# Substitutions in a nanobody designed against a lactose/cellobiose-specific PTS IIA subunit

Target, the IIA subunit from Erysipelotrichaceae: MDNKIVETSFDIIFNAGEARTECERGLKALEELDYETAENHLKTANEFIVKAHTKHTEILQSYIGEMEGQPFYMIFSHAQDTLMTINSEILIAKHLIKISKALYDKIK

Starting nanobody: DVQLQASGGGSVQAGGSLRLSCVASQNLAIIDIAGWYRQVPGSQRERVALIYGDLKSYAGSVEGRFTISRDNAKNSIYLQMNNLKPEDSAVYYCRADDDGAYWGQGTQVTVSS

Predicted starting complex, target first:
Amino acid sequence: MDNKIVETSFDIIFNAGEARTECERGLKALEELDYETAENHLKTANEFIVKAHTKHTEILQSYIGEMEGQPFYMIFSHAQDTLMTINSEILIAKHLIKISKALYDKIK
Amino acid sequence: DVQLQASGGGSVQAGGSLRLSCVASQNLAIIDIAGWYRQVPGSQRERVALIYGDLKSYAGSVEGRFTISRDNAKNSIYLQMNNLKPEDSAVYYCRADDDGAYWGQGTQVTVSS
């Protein structure tokens, strides 16, 4: 019935999930002070989170009127929460890499 | 960490049926969203069917022919594939999301005319 909102919500979650996996891989590389690998994983994570944001914007611009007066869309609420949480994790991870590099350069 | 094991693939003639199974290493109560994707060599993986609670979503090419289901007691997700067509030939992957995305190893489905 409302397949577009549901399908696009699944797309948000799919891309955000891929982003979180790449972010975790980047953080694991950082634990080994492998900055190049960490940065490459964060770049990939960012590509996925951008795709997720694009899908979220699509719902807000194209389907918001279809949601007015409709029952609560649990899947969309979950997708939005997932996107925002993972976006915050990626921002923090990028800063952790920079902090680690600065400390390493200072003490090596 | 969730490990997924997909099975049930095989060879079948067009019009036939197969049932894919995906067993998770942990209680599916912690698995948020689960589903099936498929991939033909040289192409990107494409969505086939997804499940979130009782909500189900299907690709247009399989709607009416495929049914996704979940059995939490068996930590399993299923894909019942009926009226199979040669175009359905692919490697089928199950996926679950928890603290990240987890993929099964894949199971080959081959449909001959």
């Amino acid at each position: 019935m409302d397949n577009k909102i549901v399908e696009t919500s699944f797309d948000i979650i799919f891309n955000a999930g891929e982003a979180r996996t790449e972010c975790e891989r980047g953080l694991k590389a950082l634990e080994e002070l492998d900055y190049e690998t960490a940065e490459n994983h964060l770049k990939t994570a960012n590509e996925f989170i951008v795709k997720a944001h694009t899908k979220h914007t699509e719902i807000l611009q194209s389907y918001i009127g279809e949601m007015e007066g409709q029952p609560f869309y649990m899947i969309f609420s979950h997708a939005q929460d997932t996107l925002m949480t993972i976006n915050s994790e990626i921002l923090i991870a990028k800063h952790l890499i920079k902090i680690s590099k600065a400390l390493y350069d200072k003490i090596k | 960490d969730v490990q997924l094991q997909a099975s049930g693939g095989g060879s079948v003639q067009a019009g036939g049926s197969l049932r894919l199974s995906c067993v998770a290493s942990q209680n599916l109560a912690i698995i948020d969203i689960a589903g099936w994707y498929r991939q033909v060599p040289g192409s990107q993986r494409e969505r086939v069917a997804l499940i979130y609670g009782d909500l189900k979503s299907y690709a247009g090419s399989v709607e009416g022919r495929f049914t996704i289901s979940r059995d939490n007691a068996k930590n399993s997700i299923y894909l019942q594939m009926n009226n199979l067509k040669p175009e359905d030939s692919a490697v089928y992957y199950c996926r679950a999301d928890d603290d990240g995305a987890y993929w099964g190893q894949g199971t080959q489905v081959t449909v001959s005319s």

The site is largely helical. Target V6, F10, I13, F14, M74 and I75 form a nonpolar surface, flanked by E18, T21 and H78. Initially, nanobody CDR1 meets target F10, I13 and H78, CDR2 covers the region around F10 and I75, and CDR3 and the framework reach F14, E18 and T21. Numbering is sequential along each chain and follows no antibody scheme.

All structures and effects on binding are computed, so they are plausible estimates rather than measurements. Each trial is made on, and compared with, the best design so far, called the incumbent.

## Trial 1: D97→F

D97→F, in CDR3, is predicted to stabilize the complex. The aspartate only grazes target I13 and G17, whereas phenylalanine rests against I13, F14, G17 and T82. Glycine leaves a helix surface open, so the ring probably fills a nonpolar hollow ill suited to a charge. Binder A101 also gains a backbone hydrogen bond with target G17, while binder R95 loses one to F14. This variant becomes the incumbent.

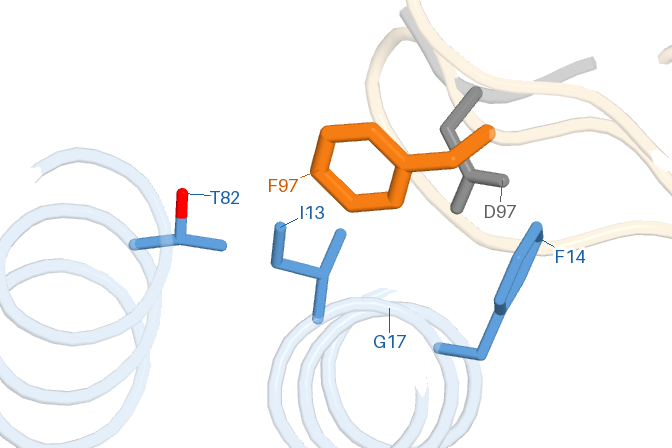
D97→F near target I13, F14, G17 and T82, with the old side chain gray, the new one orange and target residues blue. Only one of the repeated predictions is pictured each time, with dashes for its possible hydrogen bonds; the text goes by what most predictions agree on, which may be fewer bonds.

## Trial 2: L55→V

With L55→V in CDR2, the nanobody is expected to be a weaker binder. Leucine lies against target F10 and I75, but valine merely brushes V6 and F10. Although equally nonpolar, it appears to have the wrong reach and shape for this patch.

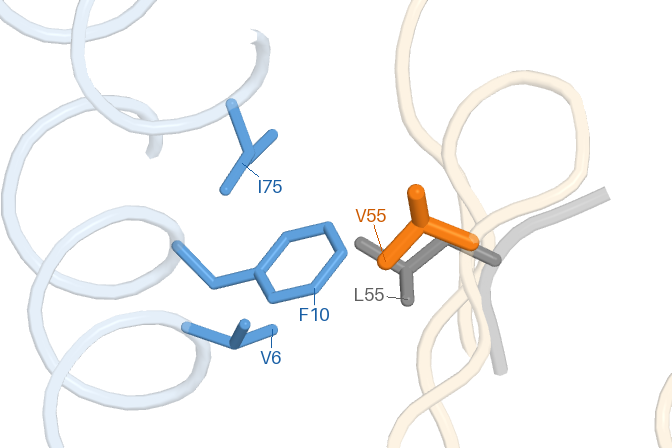
L55→V with target V6, F10 and I75.

## Trial 3: L55→I and S57→G

Together, the CDR2 substitutions L55→I and S57→G are predicted to destabilize the complex greatly. In the incumbent, L55 contacts target F10 and I75, and S57 skims V6, E7 and F10. The variant cannot be placed reliably on the target, so its contacts are unknown and neither substitution can be singled out.

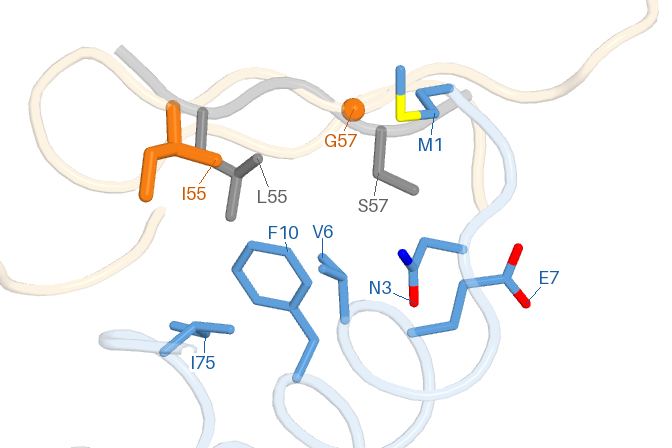
L55→I and S57→G near target V6, E7, F10 and I75.

## Trial 4: A101→S

A101→S, in CDR3, is computed to be about neutral. Serine preserves alanine's contacts with target F14, G17 and E18 and its backbone hydrogen bonds to G17 and T21. It adds hydrogen bonds to the backbone of F14 and E18, which may only repay the cost of stripping water from the hydroxyl. Alanine is retained.

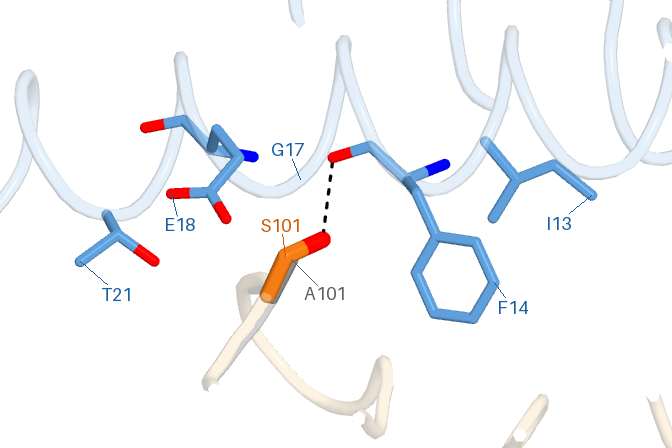
A101→S beside target F14, G17, E18 and T21.

## Trial 5: A101→L and Y102→N

For A101→L with Y102→N, both in CDR3, the predicted effect is strongly negative. No trustworthy binding geometry emerges. A101 sits tight against the target helix at G17 and E18, while Y102 has only marginal contact with T21. Crowding by leucine is plausible, but the asparagine may also contribute.

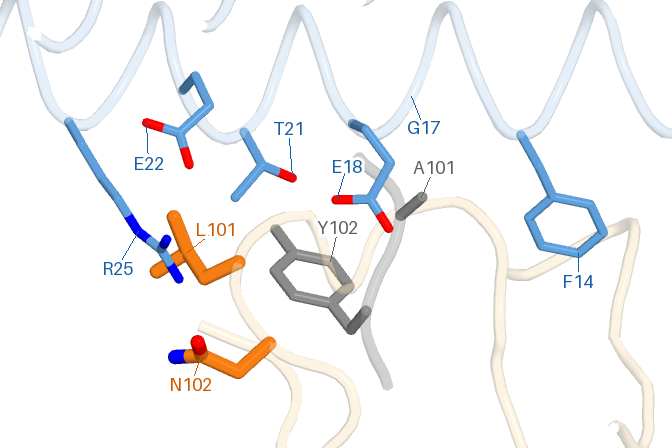
A101→L and Y102→N, laid onto the incumbent's pose, near target F14, G17, E18 and T21.

## Trial 6: I30→G and D99→G

I30→G in CDR1, combined with D99→G in CDR3, is expected to enhance affinity. Position 30 has no persistent target contact with either residue. Position 99 gives up a backbone hydrogen bond to target R20 and now lightly touches G17, R20 and I86, while binder L50 gains contact with target F14. Glycine may let the loops settle more comfortably, although the contacts offer no clear explanation and the credit cannot be divided. Both substitutions enter the incumbent.

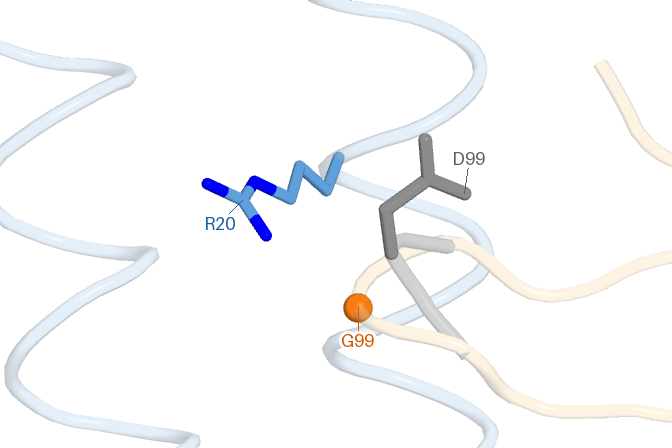
D99→G beside target R20.

## Trial 7: S57→M and Y102→Q

The pairing of S57→M in CDR2 and Y102→Q in CDR3 is computed to be highly unfavorable. Methionine reaches target N3, V6 and E7, where serine only skirted V6 and F10, and glutamine remains peripheral at T21. Meanwhile, binder L50 and F97 lose target F14, and L55 loses F10. New contacts at the rim seem a poor exchange for central ones, whichever substitution is responsible.

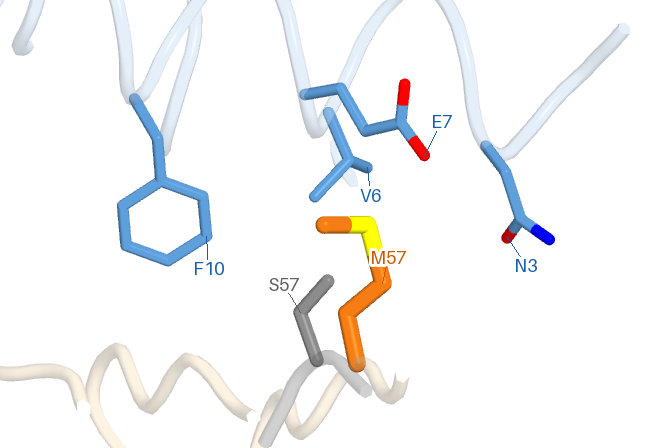
S57→M with target N3, V6, E7 and F10.

## Trial 8: L50→W

L50→W, in CDR2, is expected to reduce affinity. Tryptophan keeps leucine's contacts with target F10 and F14 and extends to E7. No lost contact accounts for the result, though the rigid indole may fit these two rings less comfortably.

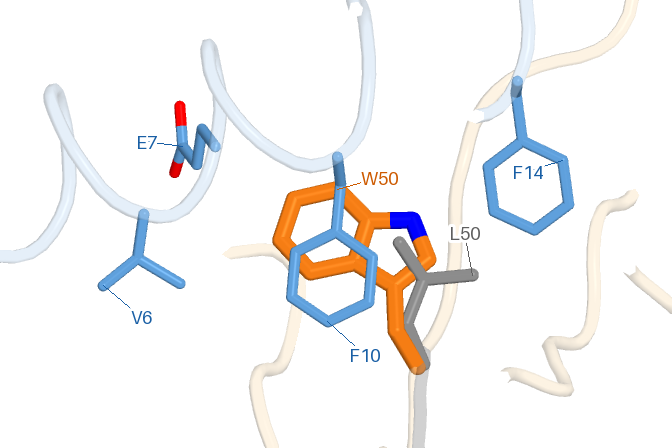
L50→W among target E7, F10 and F14.

## Trial 9: L50→P

The predicted effect of L50→P is negative. Proline touches target F10 but no longer F14, and binder L55 shifts from target F10 to V6. Proline also lacks an amide hydrogen and could distort the strand. Together with the tryptophan result, this suggests that leucine's size and shape suit the position.

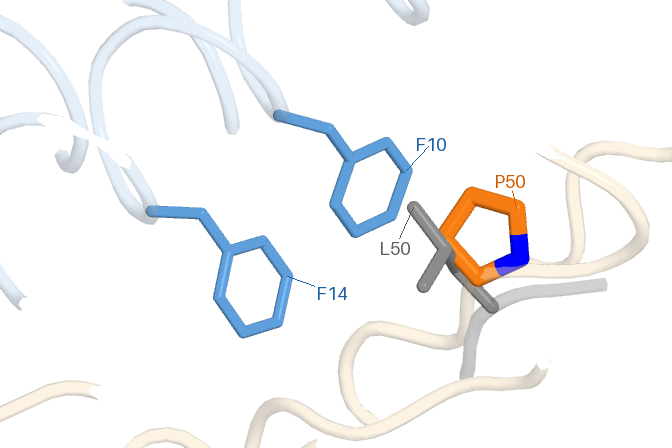
L50→P with target F10 and F14.

## Trial 10: L55→I and A96→L

L55→I in CDR2 with A96→L in CDR3 yields what is expected to be a weaker binder. Isoleucine loses leucine's contact with target F10 and finds no lasting replacement, while position 96 stays at the fringe of F14. As with valine, branching near the backbone may be unsuitable at 55, but an effect of A96→L cannot be excluded.

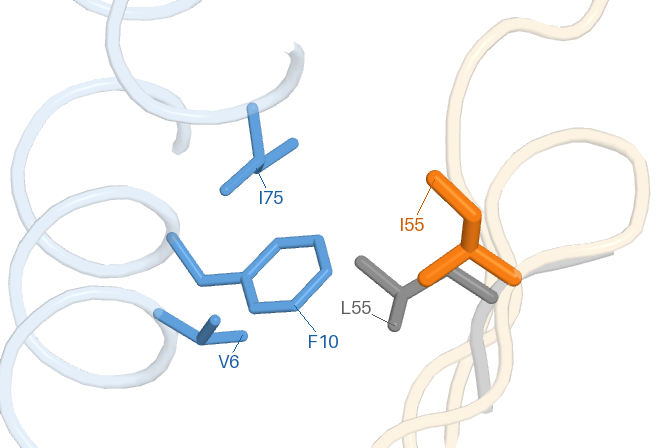
L55→I near target V6, F10 and I75.

## Trial 11: R95→F

R95→F, in CDR3, is predicted to destabilize the complex severely. Arginine both leans on target F14 and forms a salt bridge with E18, and phenylalanine retains only the former contact. Binder I33, L50 and F97 also disengage from F14, although Y37 now meets it. The charge pair probably helps position the surrounding nonpolar cluster.

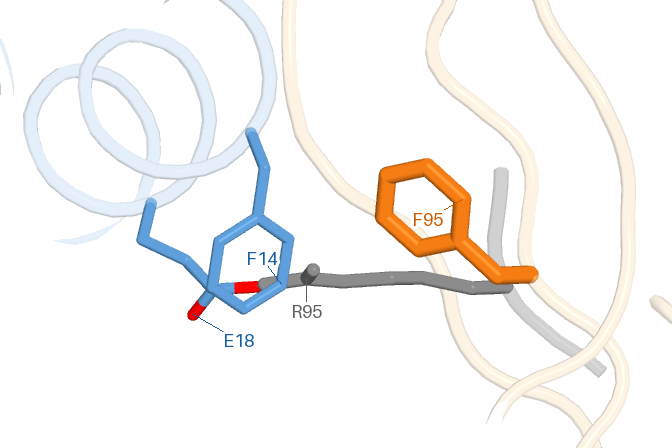
R95→F with target F14 and E18.

## Trial 12: L50→I and Y102→L

Combining L50→I in CDR2 with Y102→L in CDR3 is expected to reduce affinity sharply. Isoleucine holds target F10 but releases F14, position 102 loses its faint contact with T21, and binder L55 leaves target F10. Poorer coverage of the two rings is a possible cause. However, every pair that replaces Y102 has fared very badly, so the tyrosine may matter more than its contacts imply.

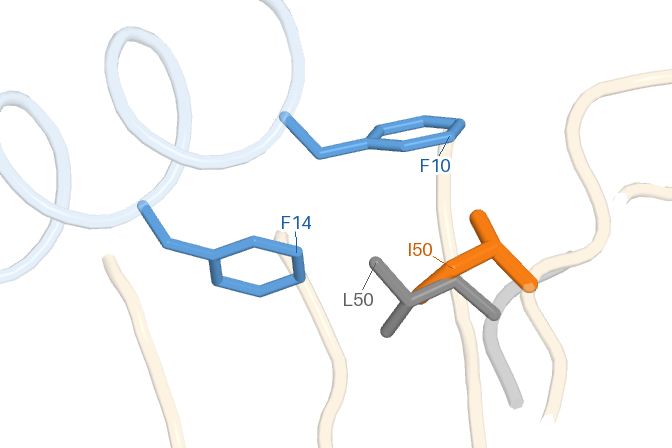
L50→I beside target F10 and F14.

## Trial 13: G99→Y and A101→Y

The CDR3 pair G99→Y and A101→Y is computed to be very unfavorable, and the variant's placement on the target is uncertain. Both original residues are small and lie near target G17, with A101 hydrogen bonded to G17 and T21 through its backbone. Either tyrosine, or both, could push the loop off the helix.

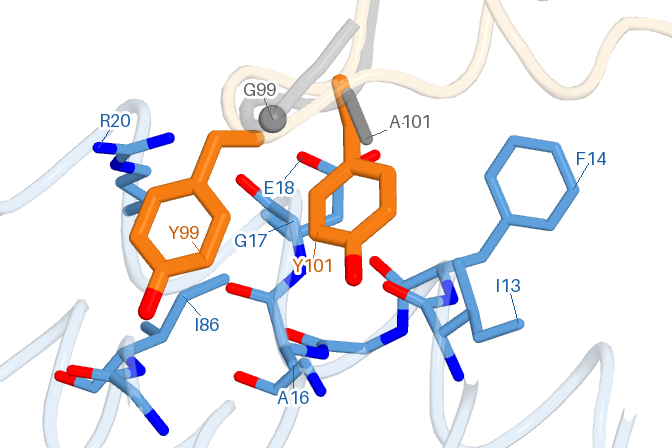
G99→Y and A101→Y, superimposed on the incumbent's pose, near target F14, G17, E18, R20 and I86.

## Trial 14: F97→Q

F97→Q is predicted to destabilize the complex. Glutamine stays against target I13 and G17 and hydrogen bonds to the I13 backbone, but loses F14 and T82. Around target F14, binder Y37 and W103 take the place of I33 and L50. Since phenylalanine outperforms both aspartate and glutamine, nonpolar bulk appears more valuable here than polar bonding.

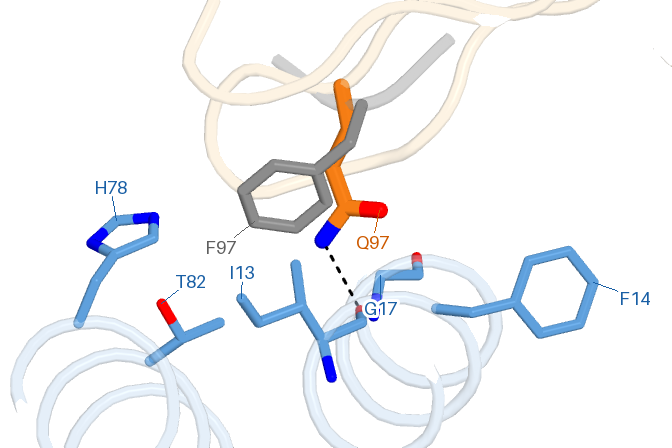
F97→Q with target I13, F14, G17 and T82.

## Trial 15: G99→S

G99→S is expected to give a weaker binder. In place of glycine's glancing contacts with target G17, R20 and I86, serine restores the backbone hydrogen bond to R20 that aspartate once made. That bond is thus no guarantee of improvement. The loop may prefer a conformation most accessible to glycine.

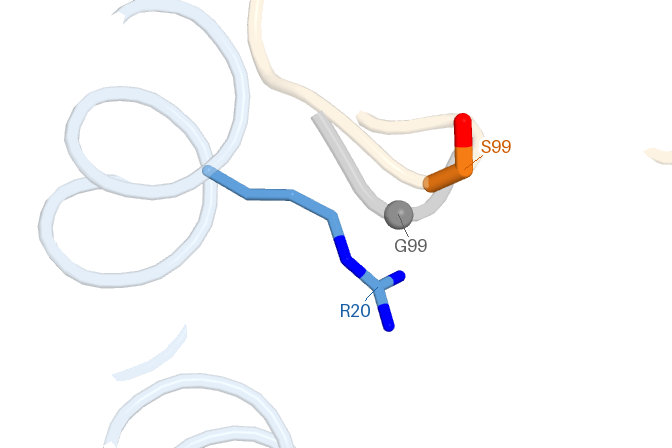
G99→S beside target R20.

## Trial 16: Y58→T

For Y58→T, in CDR2, the predicted effect is strongly negative. Both residues only graze target D2, and elsewhere binder L55 gains target V6 and G99 bonds to R20. These contacts do not explain the outcome. The tyrosine may support the nanobody's own structure.

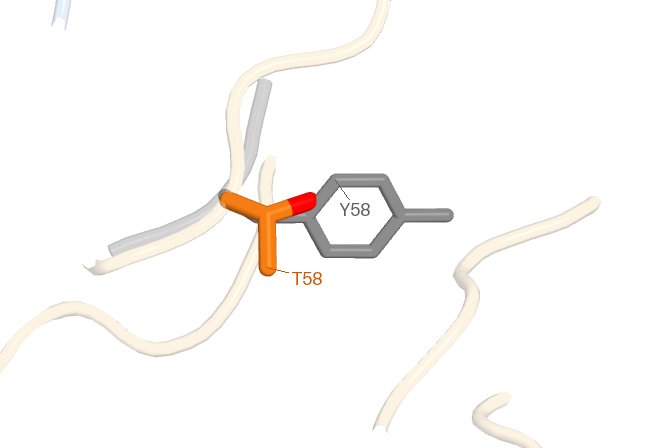
Y58→T, with no target residue close enough to be drawn.

## Trial 17: Y52→I

Y52→I, in CDR2, is computed to be unfavorable. Tyrosine spans target F10, I75 and H78, whereas isoleucine reaches only F10, which binder L55 now releases. A compact aliphatic side chain seems unable to cover this broad surface.

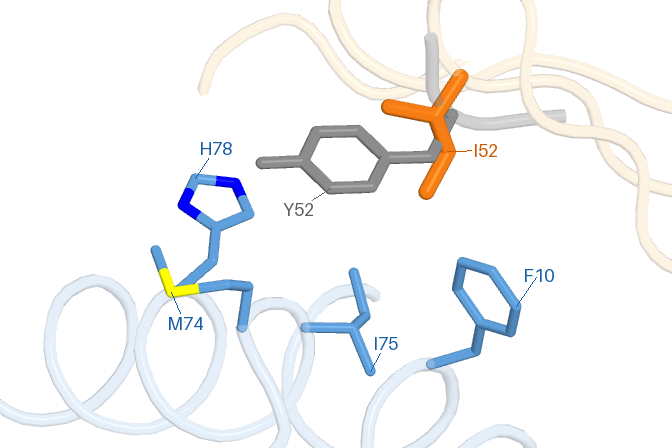
Y52→I near target F10, M74, I75 and H78.

## Trial 18: S57→N

S57→N, in CDR2, is expected to leave affinity essentially unchanged. Asparagine settles against target V6, where serine made only light contact with V6 and F10. This edge position apparently tolerates another small polar residue, and serine is retained.

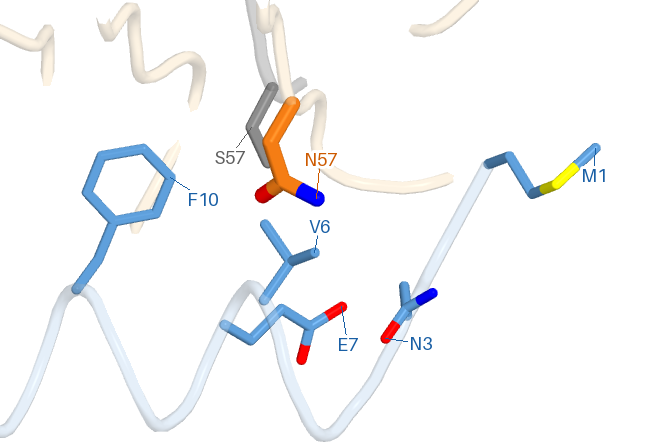
S57→N with target N3, V6, E7 and F10.

## Trial 19: Y52→W

Y52→W is expected to enhance affinity. Tryptophan maintains the contacts with target F10, I75 and H78 and adds M74. In keeping with the isoleucine result, a wider aromatic face probably covers this surface more completely. The variant becomes the incumbent.

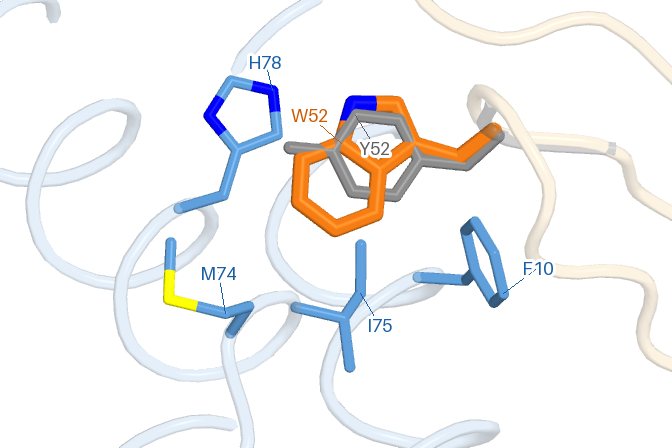
Y52→W among target F10, M74, I75 and H78.

## The resulting design

The best design carries I30→G, Y52→W, D97→F and D99→G. It is predicted to be a much stronger binder than the starting nanobody, and its interface is modelled with confidence.

Final sequence: DVQLQASGGGSVQAGGSLRLSCVASQNLAGIDIAGWYRQVPGSQRERVALIWGDLKSYAGSVEGRFTISRDNAKNSIYLQMNNLKPEDSAVYYCRAFDGGAYWGQGTQVTVSS

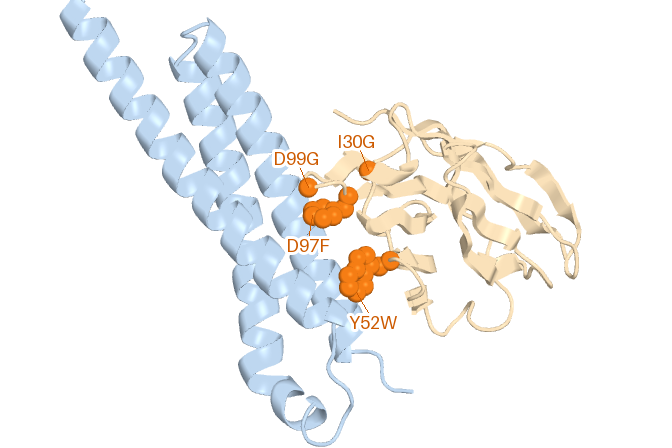
The final complex, with the target pale blue, the binder pale orange and side chains that differ from the start as orange spheres.

## What the target wants

The predictions favor close nonpolar coverage of target F10, F14 and their neighbors. On the binder, this means tryptophan at 52 against target F10, M74, I75 and H78, and phenylalanine at 97 over target I13, F14, G17 and T82. Leucine is preferred at 50 and 55, with I33 completing the cluster.

Among polar contacts, the salt bridge from binder R95 to target E18 appears important. The model also shows binder D32 hydrogen bonded to target H78, and binder R47 and D1 paired with target E7 and R25, though none of these was tested by substitution. Where CDR3 approaches target G17, small residues are favored: glycine at 99, and alanine or serine at 101.

The predictions argue against polar residues at binder position 97, smaller or β-branched side chains at 52 and 55, tryptophan or proline at 50, and replacing R95 or Y58. With less certainty, because the evidence comes from paired substitutions, they also discourage bulk at 99 and 101 and the loss of Y102. Extra hydrogen bonds or rim contacts do not by themselves improve predicted binding.